Student: The target is the BRCT domain of DNA ligase from Streptococcus pneumoniae: VADAALSGLTVVLTGKLERLKRSEAKSKLESLGAKVTGSISKKTDLVVVGADAGSKLQKAQELGIQVRDEAWLESL

The starting nanobody, numbered sequentially, is: QVQLVESGGGLVQAGGSLRLSCAVSGRTDSSYNIGWFRQAPGKEREFVATIWLRDDLTLYADSVKGRFTISRDTAKNMVFLQMNSLKIEDTALYYCAVWPYKHLKAGSYSSGDVYWGQGTQVTVSS

Predicted complex (target, then binder):
Amino acid sequence: VADAALSGLTVVLTGKLERLKRSEAKSKLESLGAKVTGSISKKTDLVVVGADAGSKLQKAQELGIQVRDEAWLESL
Amino acid sequence: QVQLVESGGGLVQAGGSLRLSCAVSGRTDSSYNIGWFRQAPGKEREFVATIWLRDDLTLYADSVKGRFTISRDTAKNMVFLQMNSLKIEDTALYYCAVWPYKHLKAGSYSSGDVYWGQGTQVTVSS
């Protein structure tokens, strides 16, 4: 197990970000060790949500997947 | 220094449940993980679950996802592992551990900077 903060996590980005471009957010997550994917599955560990996240946020909540926002990502 | 005391191990039938506890004393800060590893006889110690003290973000080994839940009680400085739907292959000595995280580096946790408890035995029978 690597000691990067998000090493081993499978993360989905969804919705519109207010401060970061999507590519910047993806790059930051990957630099912290995360695997960033486009769709929510049972392997998803975390969803980072922006505005208007829609059905992916609802799906995360139904599956009990932990959710964080853009401010959380920026705080890392 | 950090001290870790595990409890809650025991014998349980396959399909059953068990809850492990880890009492943490000493100095930790928000940059640390607390987690669980396990070691079956003849095998290397393997990661089970972790919770990041900063914001309670969790990570699970694929083999336990959906069955095990890590949580903590911040006021009591306790970390728990709820183990449901136990399988014979979950039999192992379970260790609580604390280790620092650095955001920008990968590294090994097998030596040096990891604090380990003594372990608590979990035995799953058919």

Tutor: All structures and outcomes here are computed predictions, with no experimental check.

Student: Is H103D, in the binder's CDR3, likely to hurt the interaction?

Tutor: Yes, it likely hurts. H103 only grazes the target's A4 and A5, yet with aspartate the binder has no reliable placement. A negative charge may be unwelcome so near the target's D3.

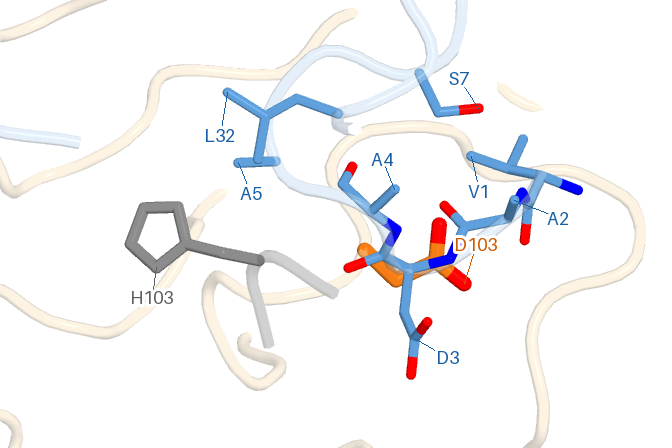
H103D overlaid on the parent's pose near target D3, A4 and A5, with the old side chain gray, the new one orange and target residues blue. The close-ups each come from a single predicted structure, whose polar contacts are dashed; the text counts only contacts that most of the models share.

Student: Is binding better after T58L, in CDR2?

Tutor: No, predicted binding is about the same, so the parent stays. T58 hydrogen-bonds to the target's Q66 through both backbone and side chain. Leucine keeps only the backbone bond, which suggests the hydroxyl is dispensable.

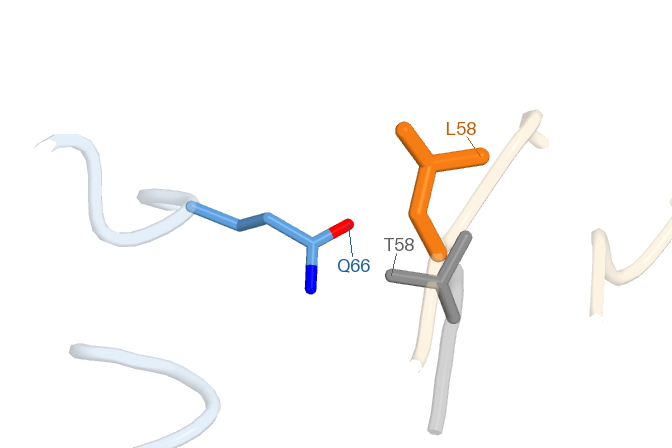
T58L beside target Q66.

Student: Does P100R, in CDR3, hurt or help?

Tutor: It hurts predicted binding badly. P100 has no lasting contact with the target, but with arginine the complex becomes uncertain. Contacts don't explain this; proline's rigid ring may help shape the loop.

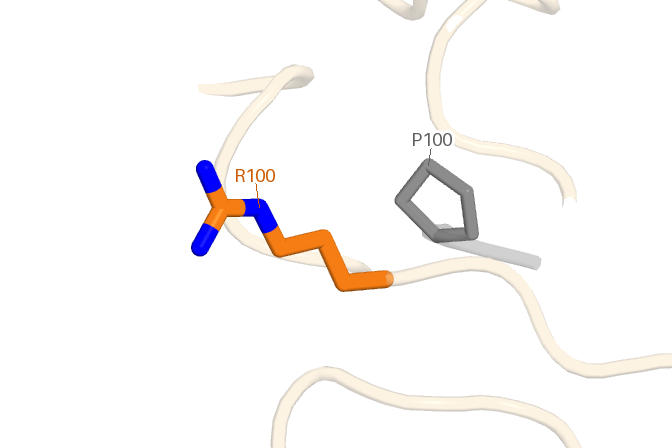
P100R overlaid on the parent's pose, with no target residue close enough to show.

Student: Would swapping the parent for the R54E variant, in CDR2, improve our hit?

Tutor: No, it is a large predicted setback. R54 hydrogen-bonds to the backbone and side chain of the target's S75 and rests against L76. Glutamate leaves no dependable binding arrangement, probably because it is shorter and cannot donate those bonds.

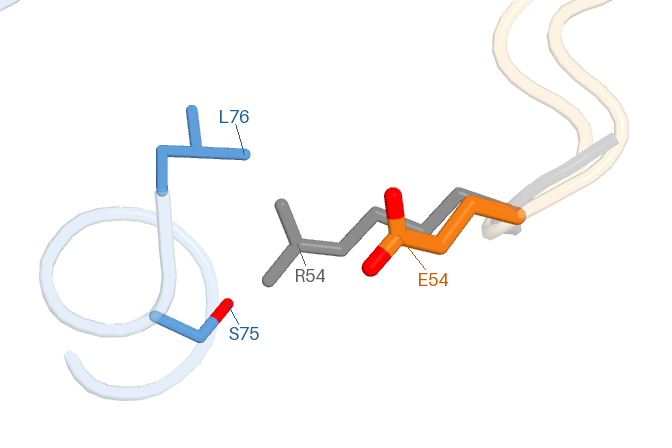
R54E overlaid on the parent's pose near target S75 and L76.

Student: Is K102P, in CDR3, likely to hurt?

Tutor: No, it should help, and this variant becomes the parent. Lysine only brushes the target's D3, A4 and A5, whereas proline settles against A5. Its ring offers a compact nonpolar surface to alanine and may also steady the loop.

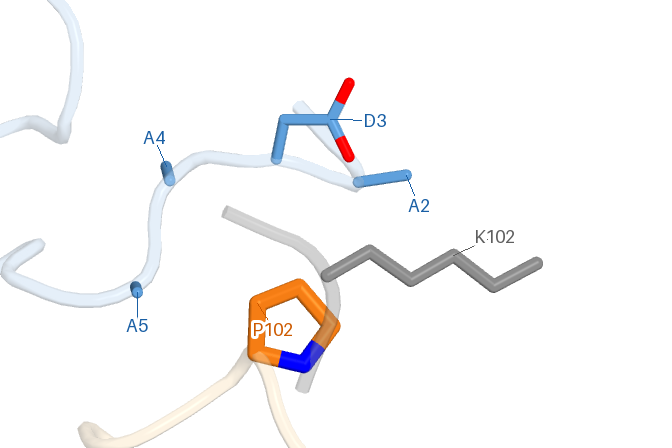
K102P beside target A2, D3, A4 and A5.

Student: Is binding better after L57E, in CDR2?

Tutor: It is predicted to be far worse. L57 nestles against the target's L9, L46 and Q66, and with glutamate no convincing complex forms. Burying a charge among leucines is probably costly, since they cannot replace the water it sheds.

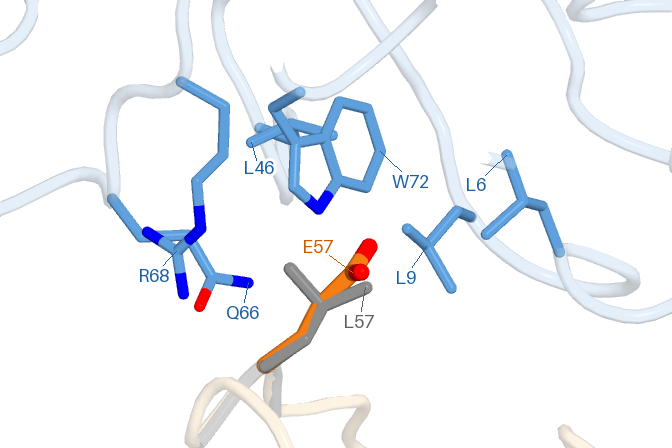
L57E overlaid on the parent's pose near target L9, L46, Q66 and W72.

Student: Does A106L, in CDR3, hurt or help?

Tutor: It helps in the prediction, so the parent now carries K102P and A106L. Neither alanine nor leucine touches the target consistently, leaving the gain unexplained by contacts. Leucine might support the loop from within the binder.

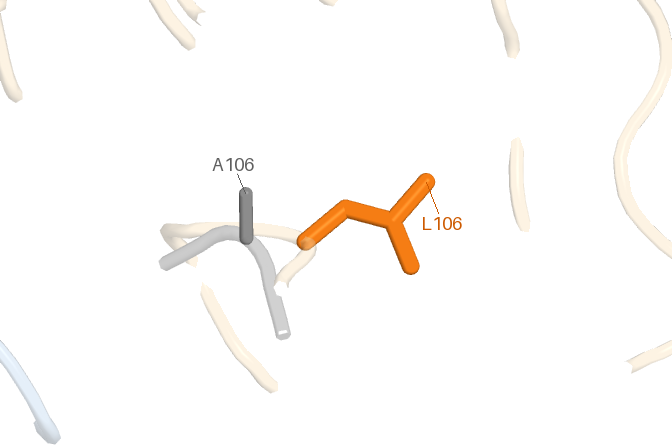
A106L, with no target residue close enough to show.

Student: Would H103D improve this parent?

Tutor: No, it is a large predicted setback. H103 now lies against the target's A4, while aspartate makes no stable contact. The binder's L59 also loses touch with the target's G8, so the disturbance seems to reach CDR2.

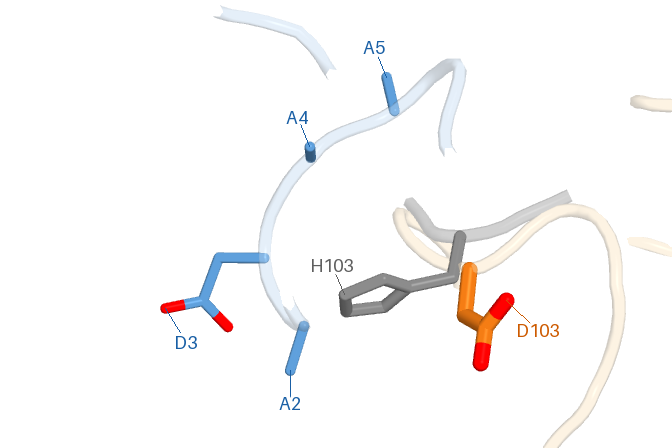
H103D beside target A2, D3, A4 and A5.

Student: Is W52L, in CDR2, likely to hurt?

Tutor: Yes, it likely hurts a great deal. W52 leans on the target's L76, and with leucine the binder's position is uncertain. Both are hydrophobic, so the site presumably needs the reach and broad face of tryptophan.

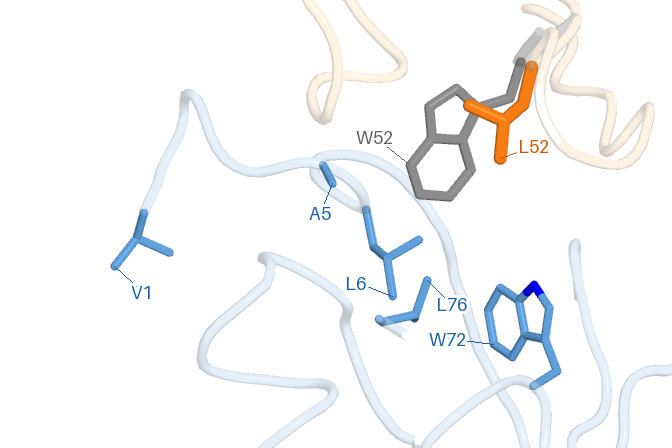
W52L near target A5, L6, W72 and L76.

Student: Is binding better after R54H?

Tutor: No, predicted binding is much worse. Histidine loses arginine's hydrogen bonds to the target's S75. Elsewhere, the binder's D55 gains a salt bridge with target R68, and H103 shifts from target A4 to D3, bonding to its backbone, while L57 leaves target L9 and W72. Together with R54E, this suggests the position needs a donor with arginine's length.

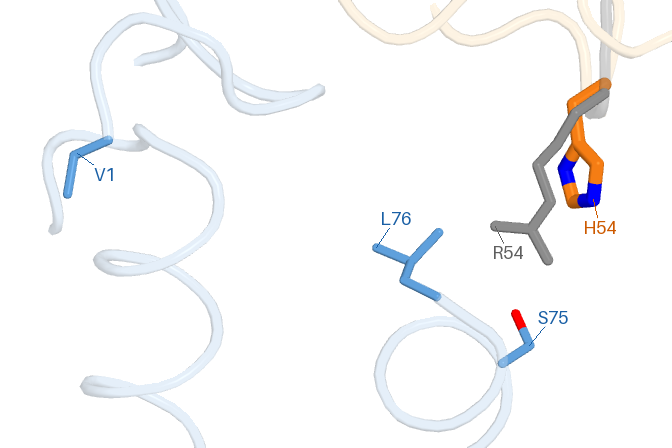
R54H near target V1, S75 and L76.

Student: Does L57Y hurt or help?

Tutor: It hurts predicted binding severely. In this parent L57 fits among the target's L9, L46, Q66 and W72, and tyrosine leaves no trustworthy placement. Considering glutamate too, I infer a snug hydrophobic site that accepts neither charge nor a bulky ring.

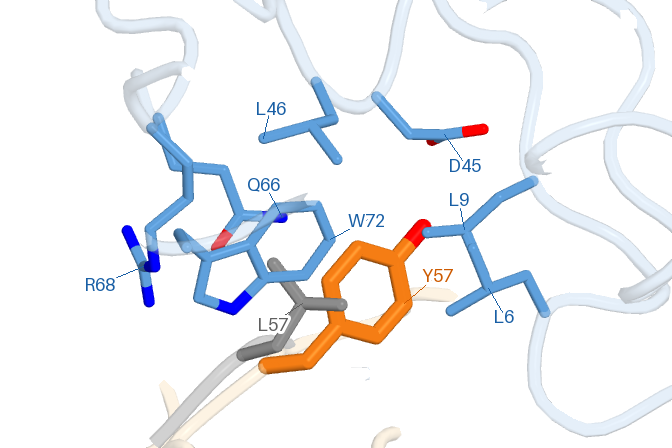
L57Y overlaid on the parent's pose near target L9, L46, Q66 and W72.

Student: Would the H103Y variant improve our hit?

Tutor: No, it is a predicted setback. Histidine sits against the target's A4, but tyrosine only skims it, although the binder's P102 gains a backbone contact with target A5. Tyrosine is neutral, so charge cannot be the whole story here; histidine's size and shape probably matter too.

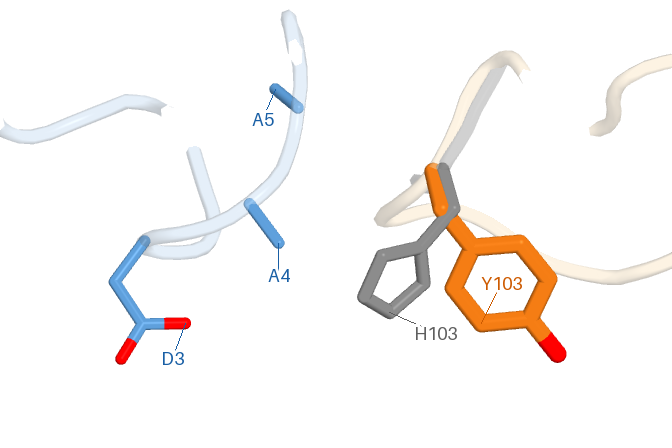
H103Y beside target D3, A4 and A5.

Student: Is P102I likely to hurt?

Tutor: Yes, it likely hurts considerably. Proline rests on the target's A2 and A5. Isoleucine instead lies against D3 and makes a backbone hydrogen bond with A5, while the binder's L57 loses target W72. Since proline outperforms both lysine and isoleucine, its ring probably matters more than hydrophobicity alone.

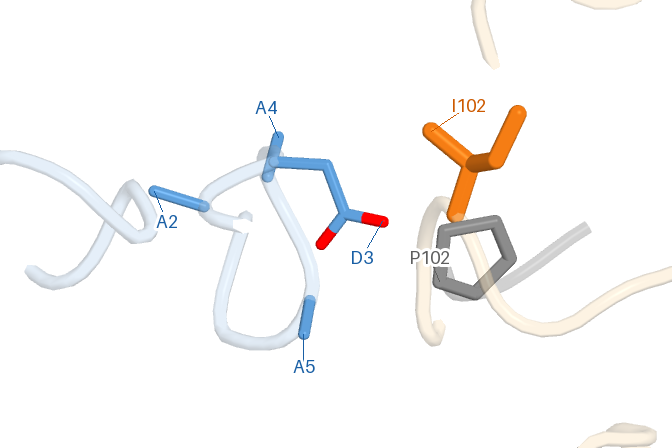
P102I beside target A2, D3, A4 and A5.

Student: Is binding better after D55E, in CDR2?

Tutor: No, it is predicted to be far worse. D55 hydrogen-bonds to the target's W72 and, through its backbone, to R68. Glutamate keeps the charge, yet the complex becomes uncertain. Its extra methylene probably pushes the carboxylate out of position.

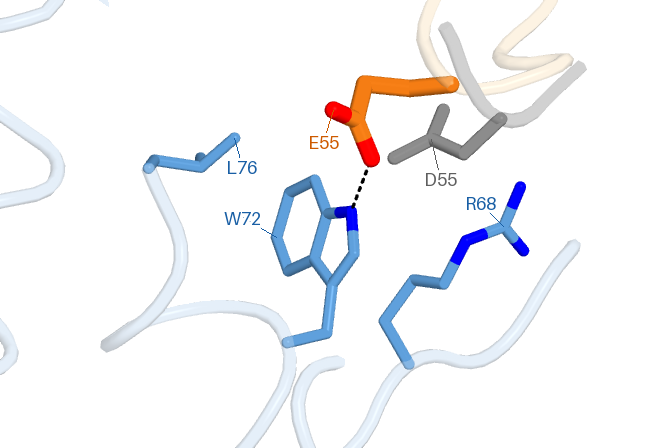
D55E near target R68, W72 and L76.

Student: Does L104A, in CDR3, hurt or help?

Tutor: It hurts greatly in the prediction. L104 touches the target's L9 and forms a backbone-to-backbone hydrogen bond with A5. Alanine loses both and just grazes S7, and the binder's P102 replaces H103 against target A4. Leucine's bulk seems to hold the backbone where it can bond.

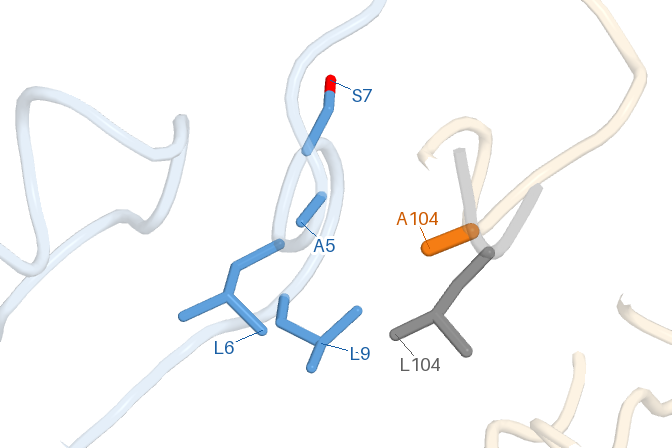
L104A near target A5, L6, S7 and L9.

Student: Would T58L improve the current parent?

Tutor: Yes, it is a predicted improvement, and T58L joins K102P and A106L in the parent. Again only the backbone bond to the target's Q66 survives, and the binder's L57 loses target L9, so contacts don't explain the gain. The same substitution was neutral earlier, suggesting its value depends on the rest of the binder.

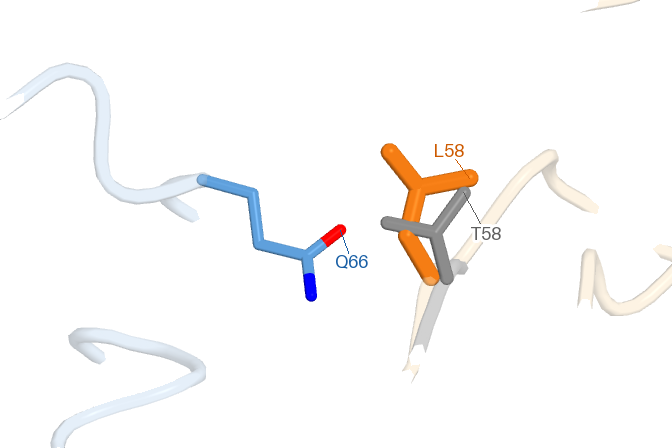
T58L beside target Q66.

Student: Is Y101V, in CDR3, likely to hurt?

Tutor: Yes, it likely hurts. Neither residue has a lasting target contact in this background, but the binder's L59 loses the target's L9. Tyrosine may act indirectly, bracing the residues that do touch.

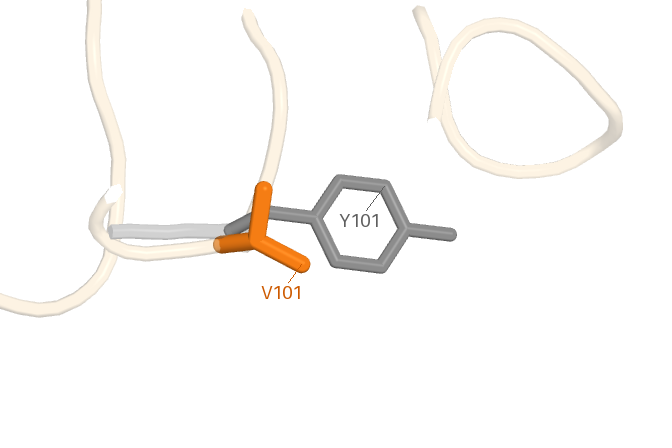
Y101V, with no target residue close enough to show.

Student: Is binding better after H103D, now that the parent has L58?

Tutor: No, predicted binding is much worse. H103 here hydrogen-bonds to the backbone of the target's D3 and lies against A4 and A5; aspartate cannot donate that bond and merely brushes A4. The binder's D55 gains a salt bridge with target R68, but W52 loses target L6, L59 loses target G8, and L104 loses its backbone bond to target A5. The pairing with that whole stretch appears to loosen.

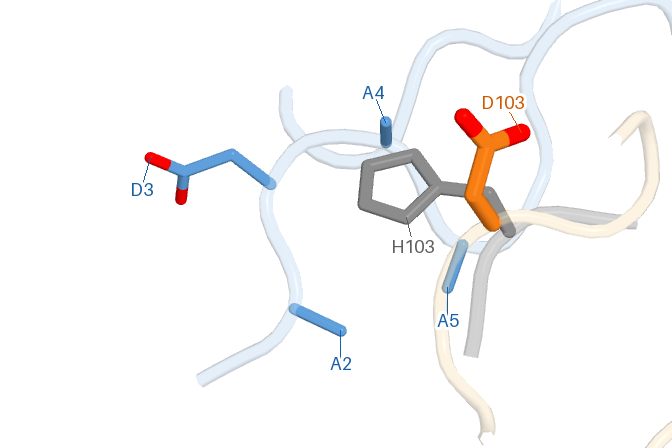
H103D beside target A2, D3, A4 and A5.

Student: Does S108F, in CDR3, hurt or help?

Tutor: It hurts predicted binding badly. Neither residue contacts the target steadily, yet the binder's W52 and L104 both lose target L6, and L59 loses target G8. The large ring may crowd the loop and displace its neighbours.

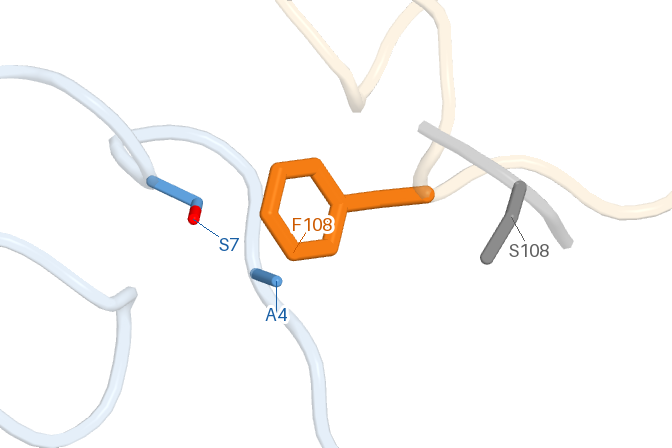
S108F near target A4 and S7, with the parent overlaid on the variant's pose.

Student: Which design comes out best overall?

Tutor: The one carrying T58L, K102P and A106L. It is predicted to bind far better than the starting nanobody, with a confidently modelled interface: QVQLVESGGGLVQAGGSLRLSCAVSGRTDSSYNIGWFRQAPGKEREFVATIWLRDDLLLYADSVKGRFTISRDTAKNMVFLQMNSLKIEDTALYYCAVWPYPHLKLGSYSSGDVYWGQGTQVTVSS

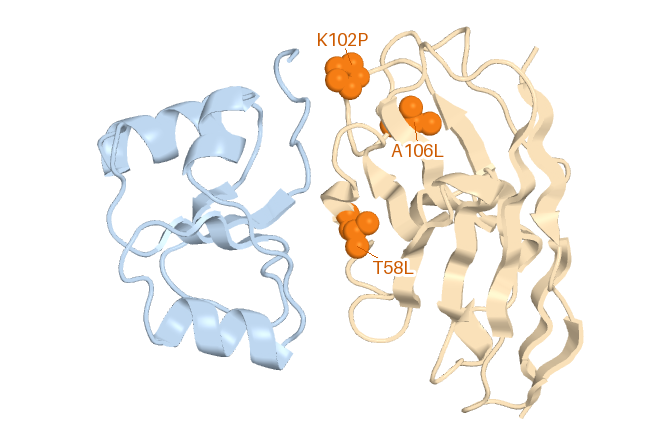
The final complex, with the target pale blue, the binder pale orange and side chains that differ from the start as orange spheres.

Student: What does this target want from a binder?

Tutor: The predictions favor a closely fitted CDR2: broad W52 against the target's L6 and L76, long R54 donating hydrogen bonds to target S75, short D55 bonding to target W72 and R68, and medium-sized, nonpolar L57 against target L46, Q66 and W72. Position 58 bonds to target Q66 through its backbone, and leucine suits it in the improved background. The binder's L59 covers target G8 and L9, and framework K65 bonds to the backbone of target K43 and pairs with D45, though no variant tests either.

In CDR3, they favor residues that follow the target's N-terminal stretch: compact P102 on A5, H103 along D3 to A5, and L104 bonding to the A5 backbone while touching L6. Away from direct contact, they prefer P100, Y101, L106 and a small S108, perhaps for loop shape.

They disfavor acidic side chains at binder positions 54, 57 and 103, bulky aromatics at 57, 103 and 108, and smaller residues at 52, 54, 101 and 104. Even substitutions that preserve charge or hydrophobicity, such as D55E and W52L, are predicted to cost heavily, so side-chain length and shape need to match as well.